Client: What surface of the target does this nanobody cover?

Consultant: A mostly helical face of ribonuclease VapC from Actinomycetota, where hydrophobic side chains lie among charged ones and adjoining loops. All structures and binding effects here are computed, not measured.

Client: The target sequence is: MGCHADSSWLIALLDSEDLHHAEAVTQFERLGIAPAISALSLCELLSSFEIRRREKLRRLSEAFEPVIPVDAEIAARGAEIRVEHRLSLGDAIIIASALIHDTELLTFDKKMQNVFERLK

The starting nanobody is: EVQLVESGGGLVQAGGSLGLSCSASGLTVNTLGMGWYRQAPGKQREFVARINGAGDTKYADTVKGRFTISRDNAKNTVYLQMNSLKPEDTAVYYCSSLDYSLREYWGQGTLVTVSS

This is the structural model for those sequences.
């Protein structure tokens, strides 16, 4: 069973000043297989950290596999989740992606974790 | 100071085997990603293999089944075992690392020559 990480987990992993950095590194190093990430999370991460886009994107994509596109199935499921649970668009899409791909969710966002656990 | 030092390159006959090592100092080999790239004369540098902090490995299609990447955290070293070598594998092999702060590190390279 694989894992799907959200933006909060990725930020924690890649920012040594994040409150959850050490925990994220420990989780990552125990996984055995890199977690999947949404293309949406990649966009948020690249825009948040002042990362040089071209070279860092290549290296980052190699560390996380697969990078899951937001297709129509994920978008439709995300719309349902967003309305039912009053989540942001991004959070709902990421939960939908994790559910559709039969993955566990890696997050430090308690609301996302609670919604995911109710729906899995 | 972060430093990556490759070793183990040399001349080997086609069909032979060779093991490369990459010793790290100033960082642990348990990073976001460490791996091997190669550059043949007149060619662009190309991906060979990587191992990430989760322990997941990936290989270029041209080396799958012949090359194996591994790491030894106690020795702070990443290895590339190369089997069934072909003349097309002749290149300078570079160790690379991407730390959790997305800083990129490269070694100076080790030459592998595969003679027919």
């Amino acid at each position: 069973m694989g894992c799907h990480a959200d933006s909060s987990w990725l930020i924690a992993l890649l920012d040594s000043e994040d409150l959850h950095h050490a925990e994220a590194v420990t989780q990552f190093e125990r996984l055995g297989i890199a977690p999947a990430i949404s293309a949406l999370s990649l966009c948020e991460l690249l825009s948040s950290f002042e990362i040089r886009r071209r070279e860092k994107l290549r290296r980052l994509s190699e560390a996380f596999e697969p990078v899951i596109p937001v297709d129509a199935e994920i978008a439709a499921r995300g719309a349902e989740i967003r309305v039912e649970h009053r989540l942001s668009l991004g959070d709902a899409i990421i939960i939908a992606s994790a559910l559709i791909h039969d993955t566990e969710l890696l997050t430090f966002d308690k609301k996302m974790q609670n919604v995911f656990e109710r729906l899995k | 100071e972060v430093q990556l030092v490759e070793s183990g390159g040399g001349l080997v006959q086609a069909g032979g085997s060779l093991g490369l090592s990459c010793s790290a100092s100033g960082l642990t080999v348990n990073t976001l990603g460490m791996g091997w790239y190669r550059q043949a004369p007149g060619k662009q540098r190309e991906f060979v293999a990587r191992i990430n902090g989760a322990g997941d490995t990936k290989y270029a299609d041209t080396v799958k089944g012949r090359f194996t990447i591994s790491r030894d955290n106690a020795k702070n070293t990443v290895y590339l075992q190369m089997n069934s070598l072909k003349p097309e594998d002749t290149a300078v092999y570079y160790c690379s690392s991407l730390d959790y702060s997305l800083r990129e590190y490269w070694g100076q390279g080790t030459l592998v020559t595969v003679s027919s």

Numbering is sequential along each chain rather than by an antibody scheme, and mutations are always the binder's. What does p.Arg50Lys/p.Leu98Asp/p.Ser101Tyr do?

Consultant: It is predicted to be very damaging, leaving no reliable binding pose. In the starting design, binder Arg50 rests against target Glu62, Leu98 against target Arg59, and Ser101 grazes target Leu14. Aspartate might seem a natural partner for arginine, but this combination gains nothing from it.

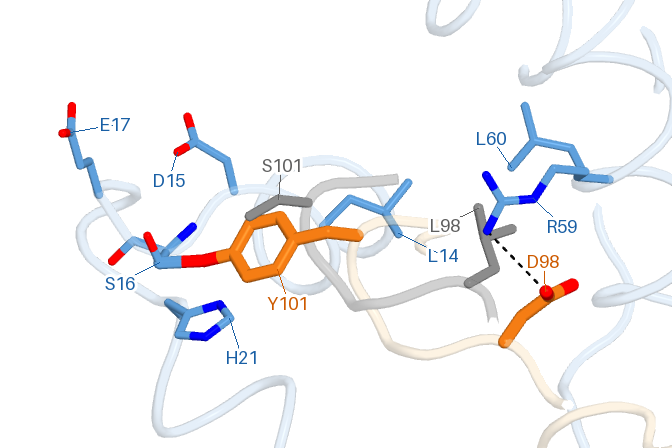
Mutations p.Ser101Tyr and p.Leu98Asp near target Leu14, Ser16 and Arg59, with old side chains gray, new ones orange and target residues blue. Each close-up shows one of several predicted models, with close polar atoms joined by dashes; the text goes by what most predictions agree on, which may be fewer bonds.

Client: And p.Arg50Asn/p.Leu98Gln/p.Leu102Lys?

Consultant: Severe damage is predicted, again without a dependable pose. Both CDR3 leucines turn polar, including Leu102, which lies against target Leu60. Lost hydrophobic packing is a plausible cause, though shortening binder Arg50 may contribute.

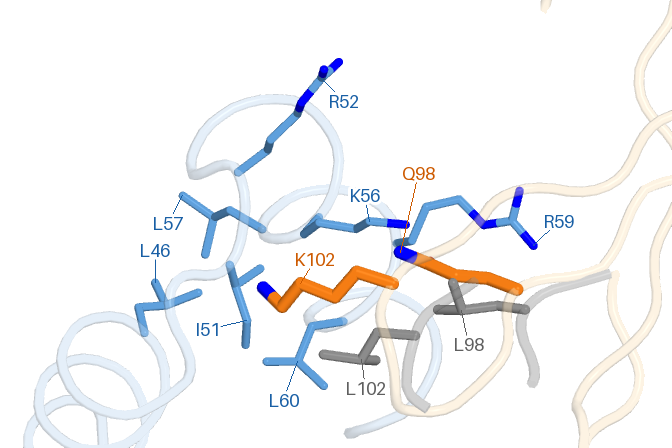
Mutations p.Leu102Lys and p.Leu98Gln laid onto the earlier pose, near target Lys56, Arg59 and Leu60.

Client: What about p.Leu32Ile/p.Ser101Asp/p.Leu102Phe?

Consultant: This is predicted to be highly damaging, and the complex cannot be placed with confidence. Binder Leu32 normally nestles among target Leu14, Phe28 and Phe64. Both leucine replacements stay hydrophobic, so shape may matter, or the new charge at binder 101 may be responsible.

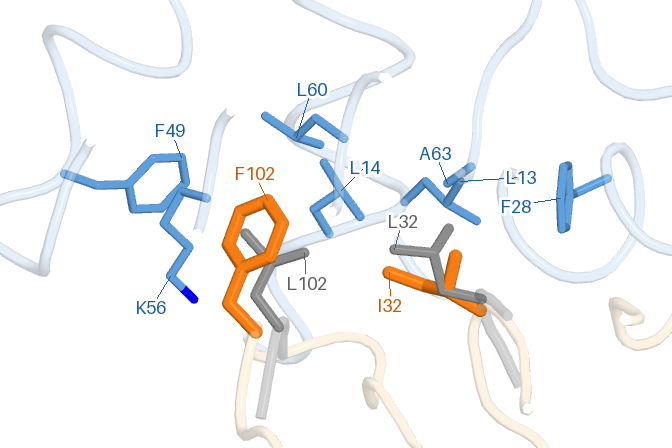
Mutations p.Leu102Phe and p.Leu32Ile near target Leu14, Phe28, Phe49 and Leu60.

Client: How does p.Gly33Leu/p.Thr57Ile/p.Ser101Asn fare?

Consultant: It is predicted to be advantageous and becomes the running best. Where glycine made no lasting contact, binder Leu33 packs against target Glu62, and Asn101 now hydrogen-bonds to target Ser16. Binder 57 stays off the interface. Elsewhere, binder Ser96 gains a hydrogen bond to target Arg59, while binder Glu104 loses both its salt bridge with target Arg58 and its repulsive proximity to target Glu55. Added packing and hydrogen bonding probably help, but the credit is shared.

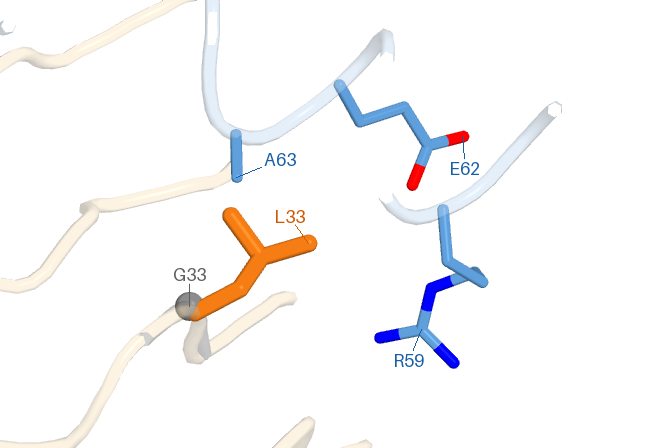
Mutation p.Gly33Leu beside target Arg59, Glu62 and Ala63.

Client: Building on that, p.Asn30Leu/p.Arg50Asn/p.Leu102Lys?

Consultant: The prediction is very damaging, with no credible pose. In the running best, binder Asn30 hydrogen-bonds to target Glu29, Arg50 forms a salt bridge with target Glu65, and Leu102 packs against target Leu14, Lys56 and Leu60. Lysine would put a positive charge beside those leucines and another lysine, probably a poor match.

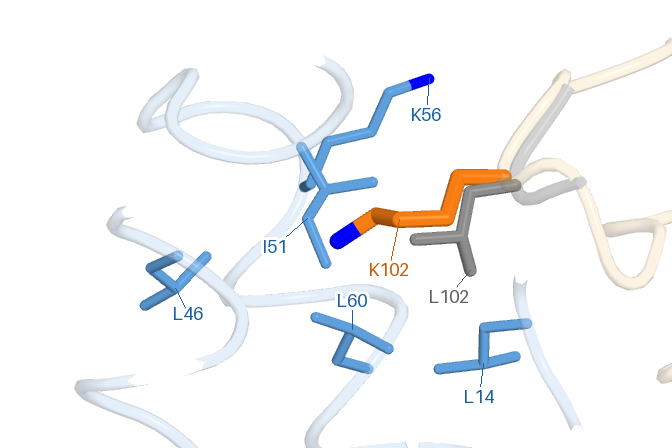
Mutation p.Leu102Lys laid onto the earlier pose, near target Leu14, Lys56 and Leu60.

Client: What happens with p.Leu32Phe/p.Gly53Thr/p.Ser96Gly?

Consultant: It is predicted to be strongly damaging. Binder Phe32 keeps leucine's hydrophobic partners, and Thr53 only brushes the target, as glycine did. However, Gly96 has no hydroxyl to offer target Arg59, and binder Tyr37 and Arg50 lose their links to target Glu62 and Glu65, respectively. That thinner polar network may explain the drop.

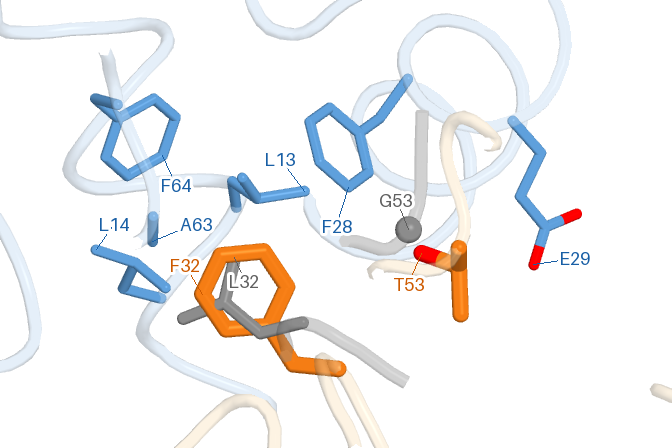
Mutations p.Leu32Phe and p.Gly53Thr near target Leu14, Phe28, Glu29 and Phe64.

Client: And p.Lys58Arg/p.Tyr100Asn/p.Glu104Trp?

Consultant: Heavy damage is predicted, and the pose becomes uncertain. Binder Tyr100 covers target Leu13, Val25 and Phe28 and hydrogen-bonds to target Glu29, a span asparagine is unlikely to match. Tryptophan cannot keep binder Glu104's salt bridge with target Arg59, although arginine at binder 58 could in principle still pair with target Glu65.

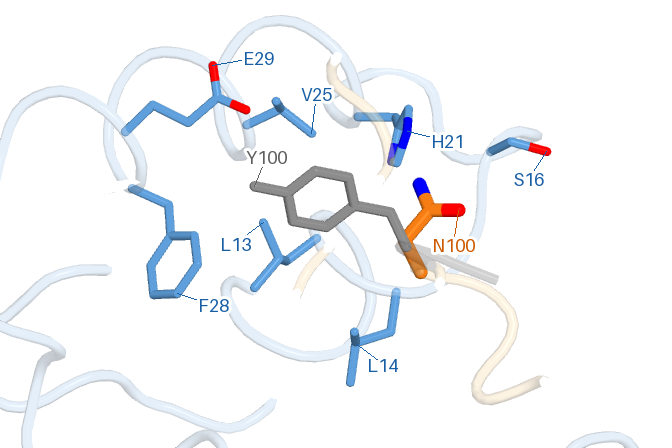
Mutation p.Tyr100Asn laid onto the earlier pose, near target Leu13, Val25, Phe28 and Glu29.

Client: What of p.Arg50Glu/p.Leu98Val/p.Tyr100Thr?

Consultant: This too is predicted to be very damaging, and no convincing pose emerges. Reversing the charge at binder 50 would set it against target Glu62 and Glu65. Valine and threonine also offer less surface for packing in CDR3.

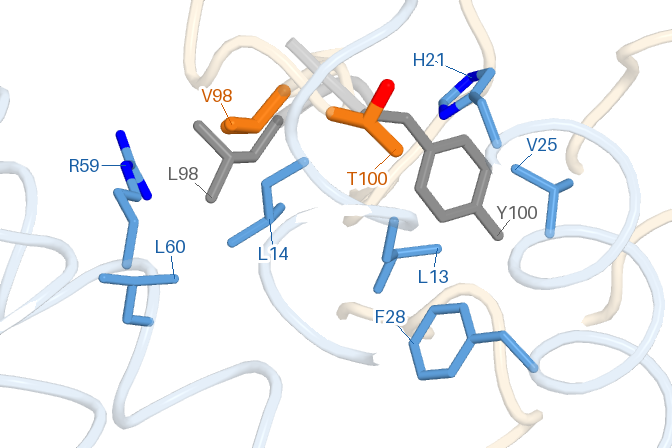
Mutations p.Tyr100Thr and p.Leu98Val near target Leu13, Val25, Phe28 and Arg59.

Client: How about p.Asn52Val/p.Ala54Leu/p.Asp56Ser, all in CDR2?

Consultant: They are predicted to be severely damaging together. Binder Val52 still touches target Phe28 but cannot make asparagine's hydrogen bond to the backbone of target Ala63. Leu54 meets target Glu29, giving up alanine's packing on target Phe28 and Ile33 and its backbone bond to target Gly32, perhaps because leucine is too bulky. Binder Ser56 preserves aspartate's contacts.

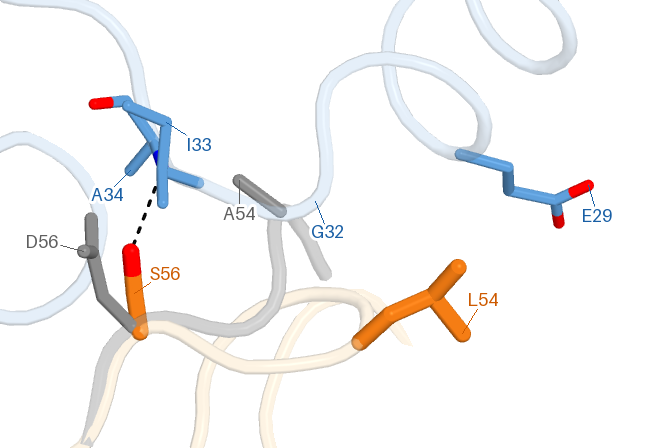
Mutations p.Ala54Leu and p.Asp56Ser near target Glu29, Gly32, Ile33 and Ala34, with the old binder laid onto the new pose.

Client: And p.Ala54Ser/p.Gly55Arg/p.Leu102Phe?

Consultant: The predicted effect is very damaging. Binder Ser54 hydrogen-bonds to target Glu29 but abandons alanine's contacts. Arg55 leans on target Gly32, and Phe102 reaches target Phe49 but loses the backbone bond to target Lys56. Binder Glu104 also returns near target Glu55. The new contacts apparently do not repay these costs.

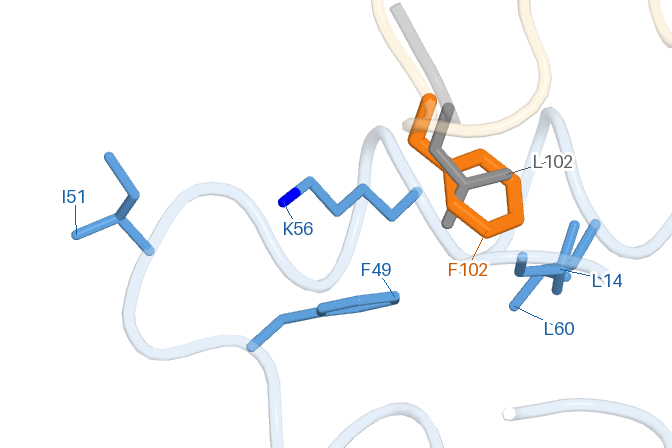
Mutation p.Leu102Phe among target Leu14, Phe49, Lys56 and Leu60.

Client: What does p.Asp56Ala/p.Lys58Asn/p.Tyr100Asp give?

Consultant: It is predicted to be highly damaging, with no trustworthy pose. The mutations remove the side chains behind binder Asp56's hydrogen bond to the backbone of target Ala34 and Lys58's salt bridge with target Glu65. Asp100 would also bring a negative charge to the hydrophobic patch beside target Glu29.

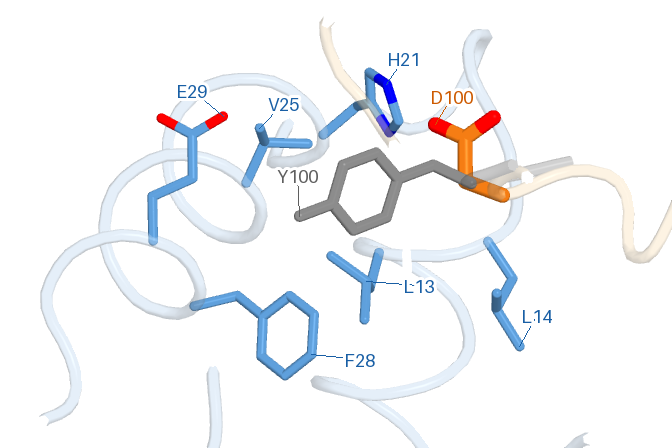
Mutation p.Tyr100Asp near target Leu13, Val25, Phe28 and Glu29.

Client: And p.Leu32Arg/p.Gly55Ala/p.Leu98Ile?

Consultant: Damaging is the prediction, though less severely so. The pose shifts, and neither binder Arg32 nor Ala55 holds a steady contact. Ile98 extends its packing from target Arg59 to Lys56 and Leu60, but that probably cannot offset vacating the hydrophobic site around target Leu14 and Phe28.

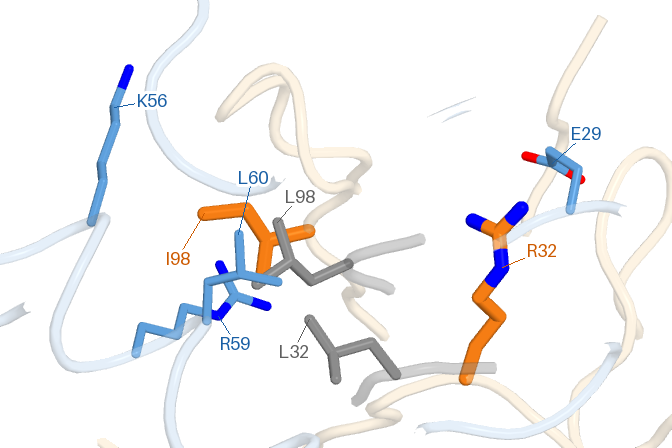
Mutations p.Leu32Arg and p.Leu98Ile near target Glu29, Lys56, Arg59 and Leu60, with the old binder laid onto the new pose.

Client: What about p.Asn52Thr/p.Tyr100Phe/p.Asn101Ser?

Consultant: This variant is predicted to be damaging. Binder Phe100 retains the ring's packing, but each mutation removes a hydrogen bond: binder 52 to target Ala63, 100 to target Glu29, and 101 to target Ser16. Together, those bonds seem worth keeping.

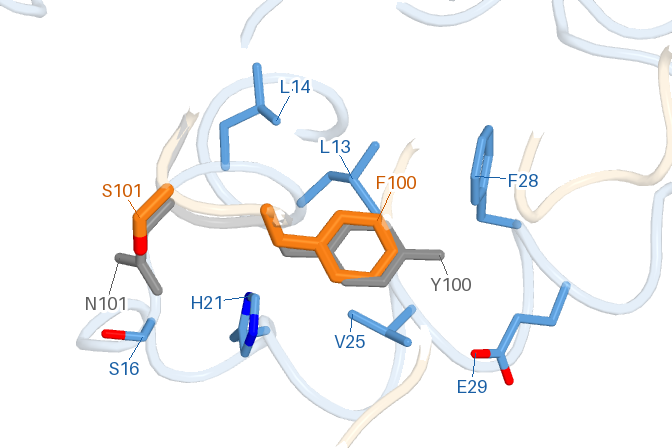
Mutations p.Tyr100Phe and p.Asn101Ser near target Ser16, Val25, Phe28 and Glu29.

Client: And p.Gly53Met/p.Asp56Ser/p.Leu102Ile?

Consultant: The combination is predicted to be strongly damaging. Binder Met53 packs against target Phe28 and Ile33, but the pose moves, and Ser56 leaves target Ile33 and Ala34 for Glu65. Ile102 keeps its packing partners yet loses the backbone bond to target Lys56. Bulk in place of glycine may be displacing CDR2.

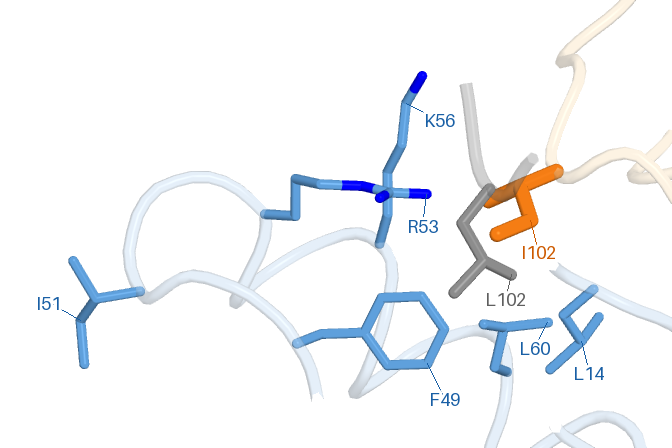
Mutation p.Leu102Ile near target Leu14, Lys56 and Leu60.

Client: How does p.Thr28Ser/p.Ala54Thr/p.Leu98Met fare?

Consultant: It is predicted to be advantageous, and takes over as the running best. Binder Thr54 gives up alanine's backbone bond but packs more broadly, against target Phe28, Leu31, Gly32 and Ile33. Flexible Met98 spans target Lys56, Arg59 and Leu60, and binder Ser97 gains a backbone bond to Arg59. Binder 28 makes no steady contact either way. Broader packing probably helps, although Ile98 reached the same partners in a losing variant. Binder Asn30 lets go of target Glu29, so that contact appears dispensable.

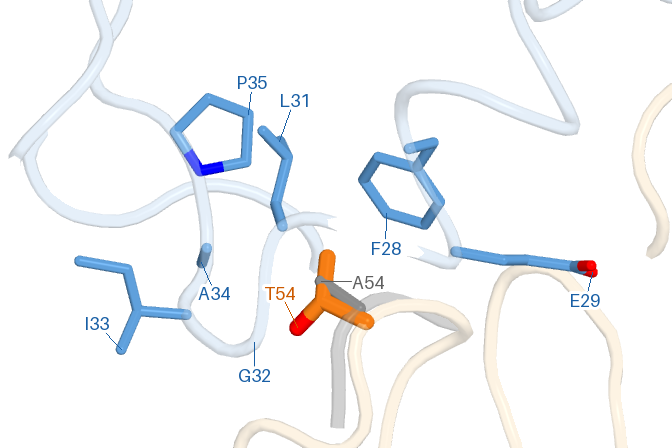
Mutation p.Ala54Thr near target Phe28, Leu31, Gly32 and Ile33.

Client: From there, p.Asn52Thr/p.Thr54Ala/p.Asp56Ser?

Consultant: That is predicted to be damaging. Binder Thr52 loses the bond to target Ala63, and Ala54 regains its backbone bond to target Gly32 but no longer packs on target Leu31 or Ile33. Ser56 keeps aspartate's contacts, while binder Met98 slips off target Lys56 and Leu60. This is consistent with Asn52 and Thr54 helping to seat the binder, without isolating either.

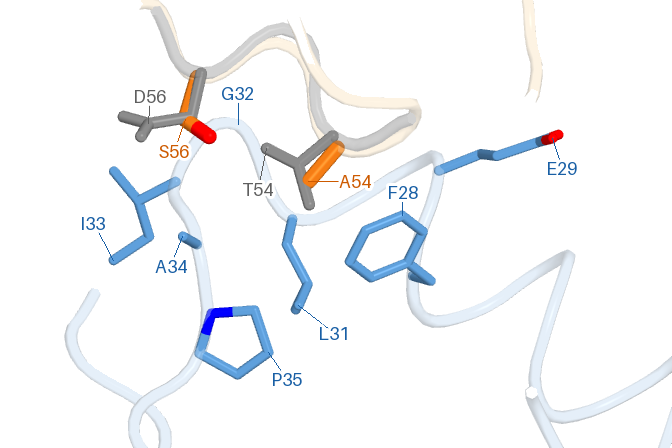
Mutations p.Thr54Ala and p.Asp56Ser near target Phe28, Leu31, Ile33 and Ala34.

Client: Which design is best overall?

Consultant: The one carrying p.Thr28Ser/p.Gly33Leu/p.Ala54Thr/p.Thr57Ile/p.Leu98Met/p.Ser101Asn, predicted to be far better than the start, with a confidently modelled interface.

Its sequence is: EVQLVESGGGLVQAGGSLGLSCSASGLSVNTLLMGWYRQAPGKQREFVARINGTGDIKYADTVKGRFTISRDNAKNTVYLQMNSLKPEDTAVYYCSSMDYNLREYWGQGTLVTVSS

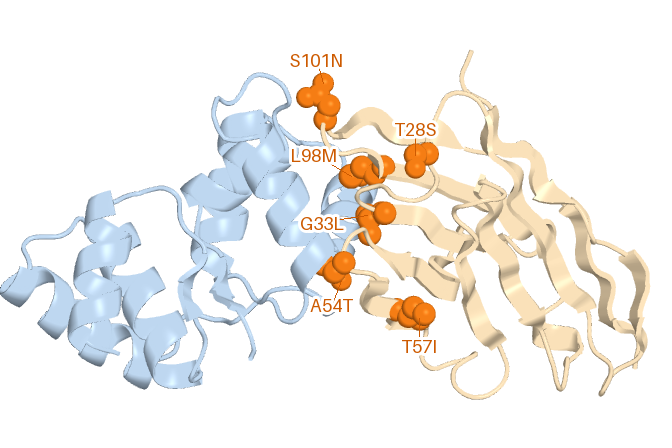
The whole final complex, with the target pale blue, the binder pale orange and side chains that differ from the start as orange spheres.

Client: So what does this target want from a binder?

Consultant: The predictions favor hydrophobic cover for target Leu13, Leu14, Val25, Phe28 and Leu60, supplied by binder Leu32, Tyr100 and Leu102. They favor compact threonine at binder 54 against target Ile33, leucine at 33 against target Ala63, and methionine at 98 along target Lys56 and Arg59.

Around that packing, they favor polar partners: binder Asn52 for the backbone of target Ala63, Asn101 for target Ser16, the Tyr100 hydroxyl for target Glu29, Arg50 and framework Tyr37 for target Glu62, and Ser96 and Glu104 for target Arg59.

Since mutations always come in groups, individual roles remain inferences. Still, the predictions argue against charges at binder 32, 100 or 102, an acid at 50, bulky side chains at 53 to 55, and swaps that sacrifice those hydrogen bonds.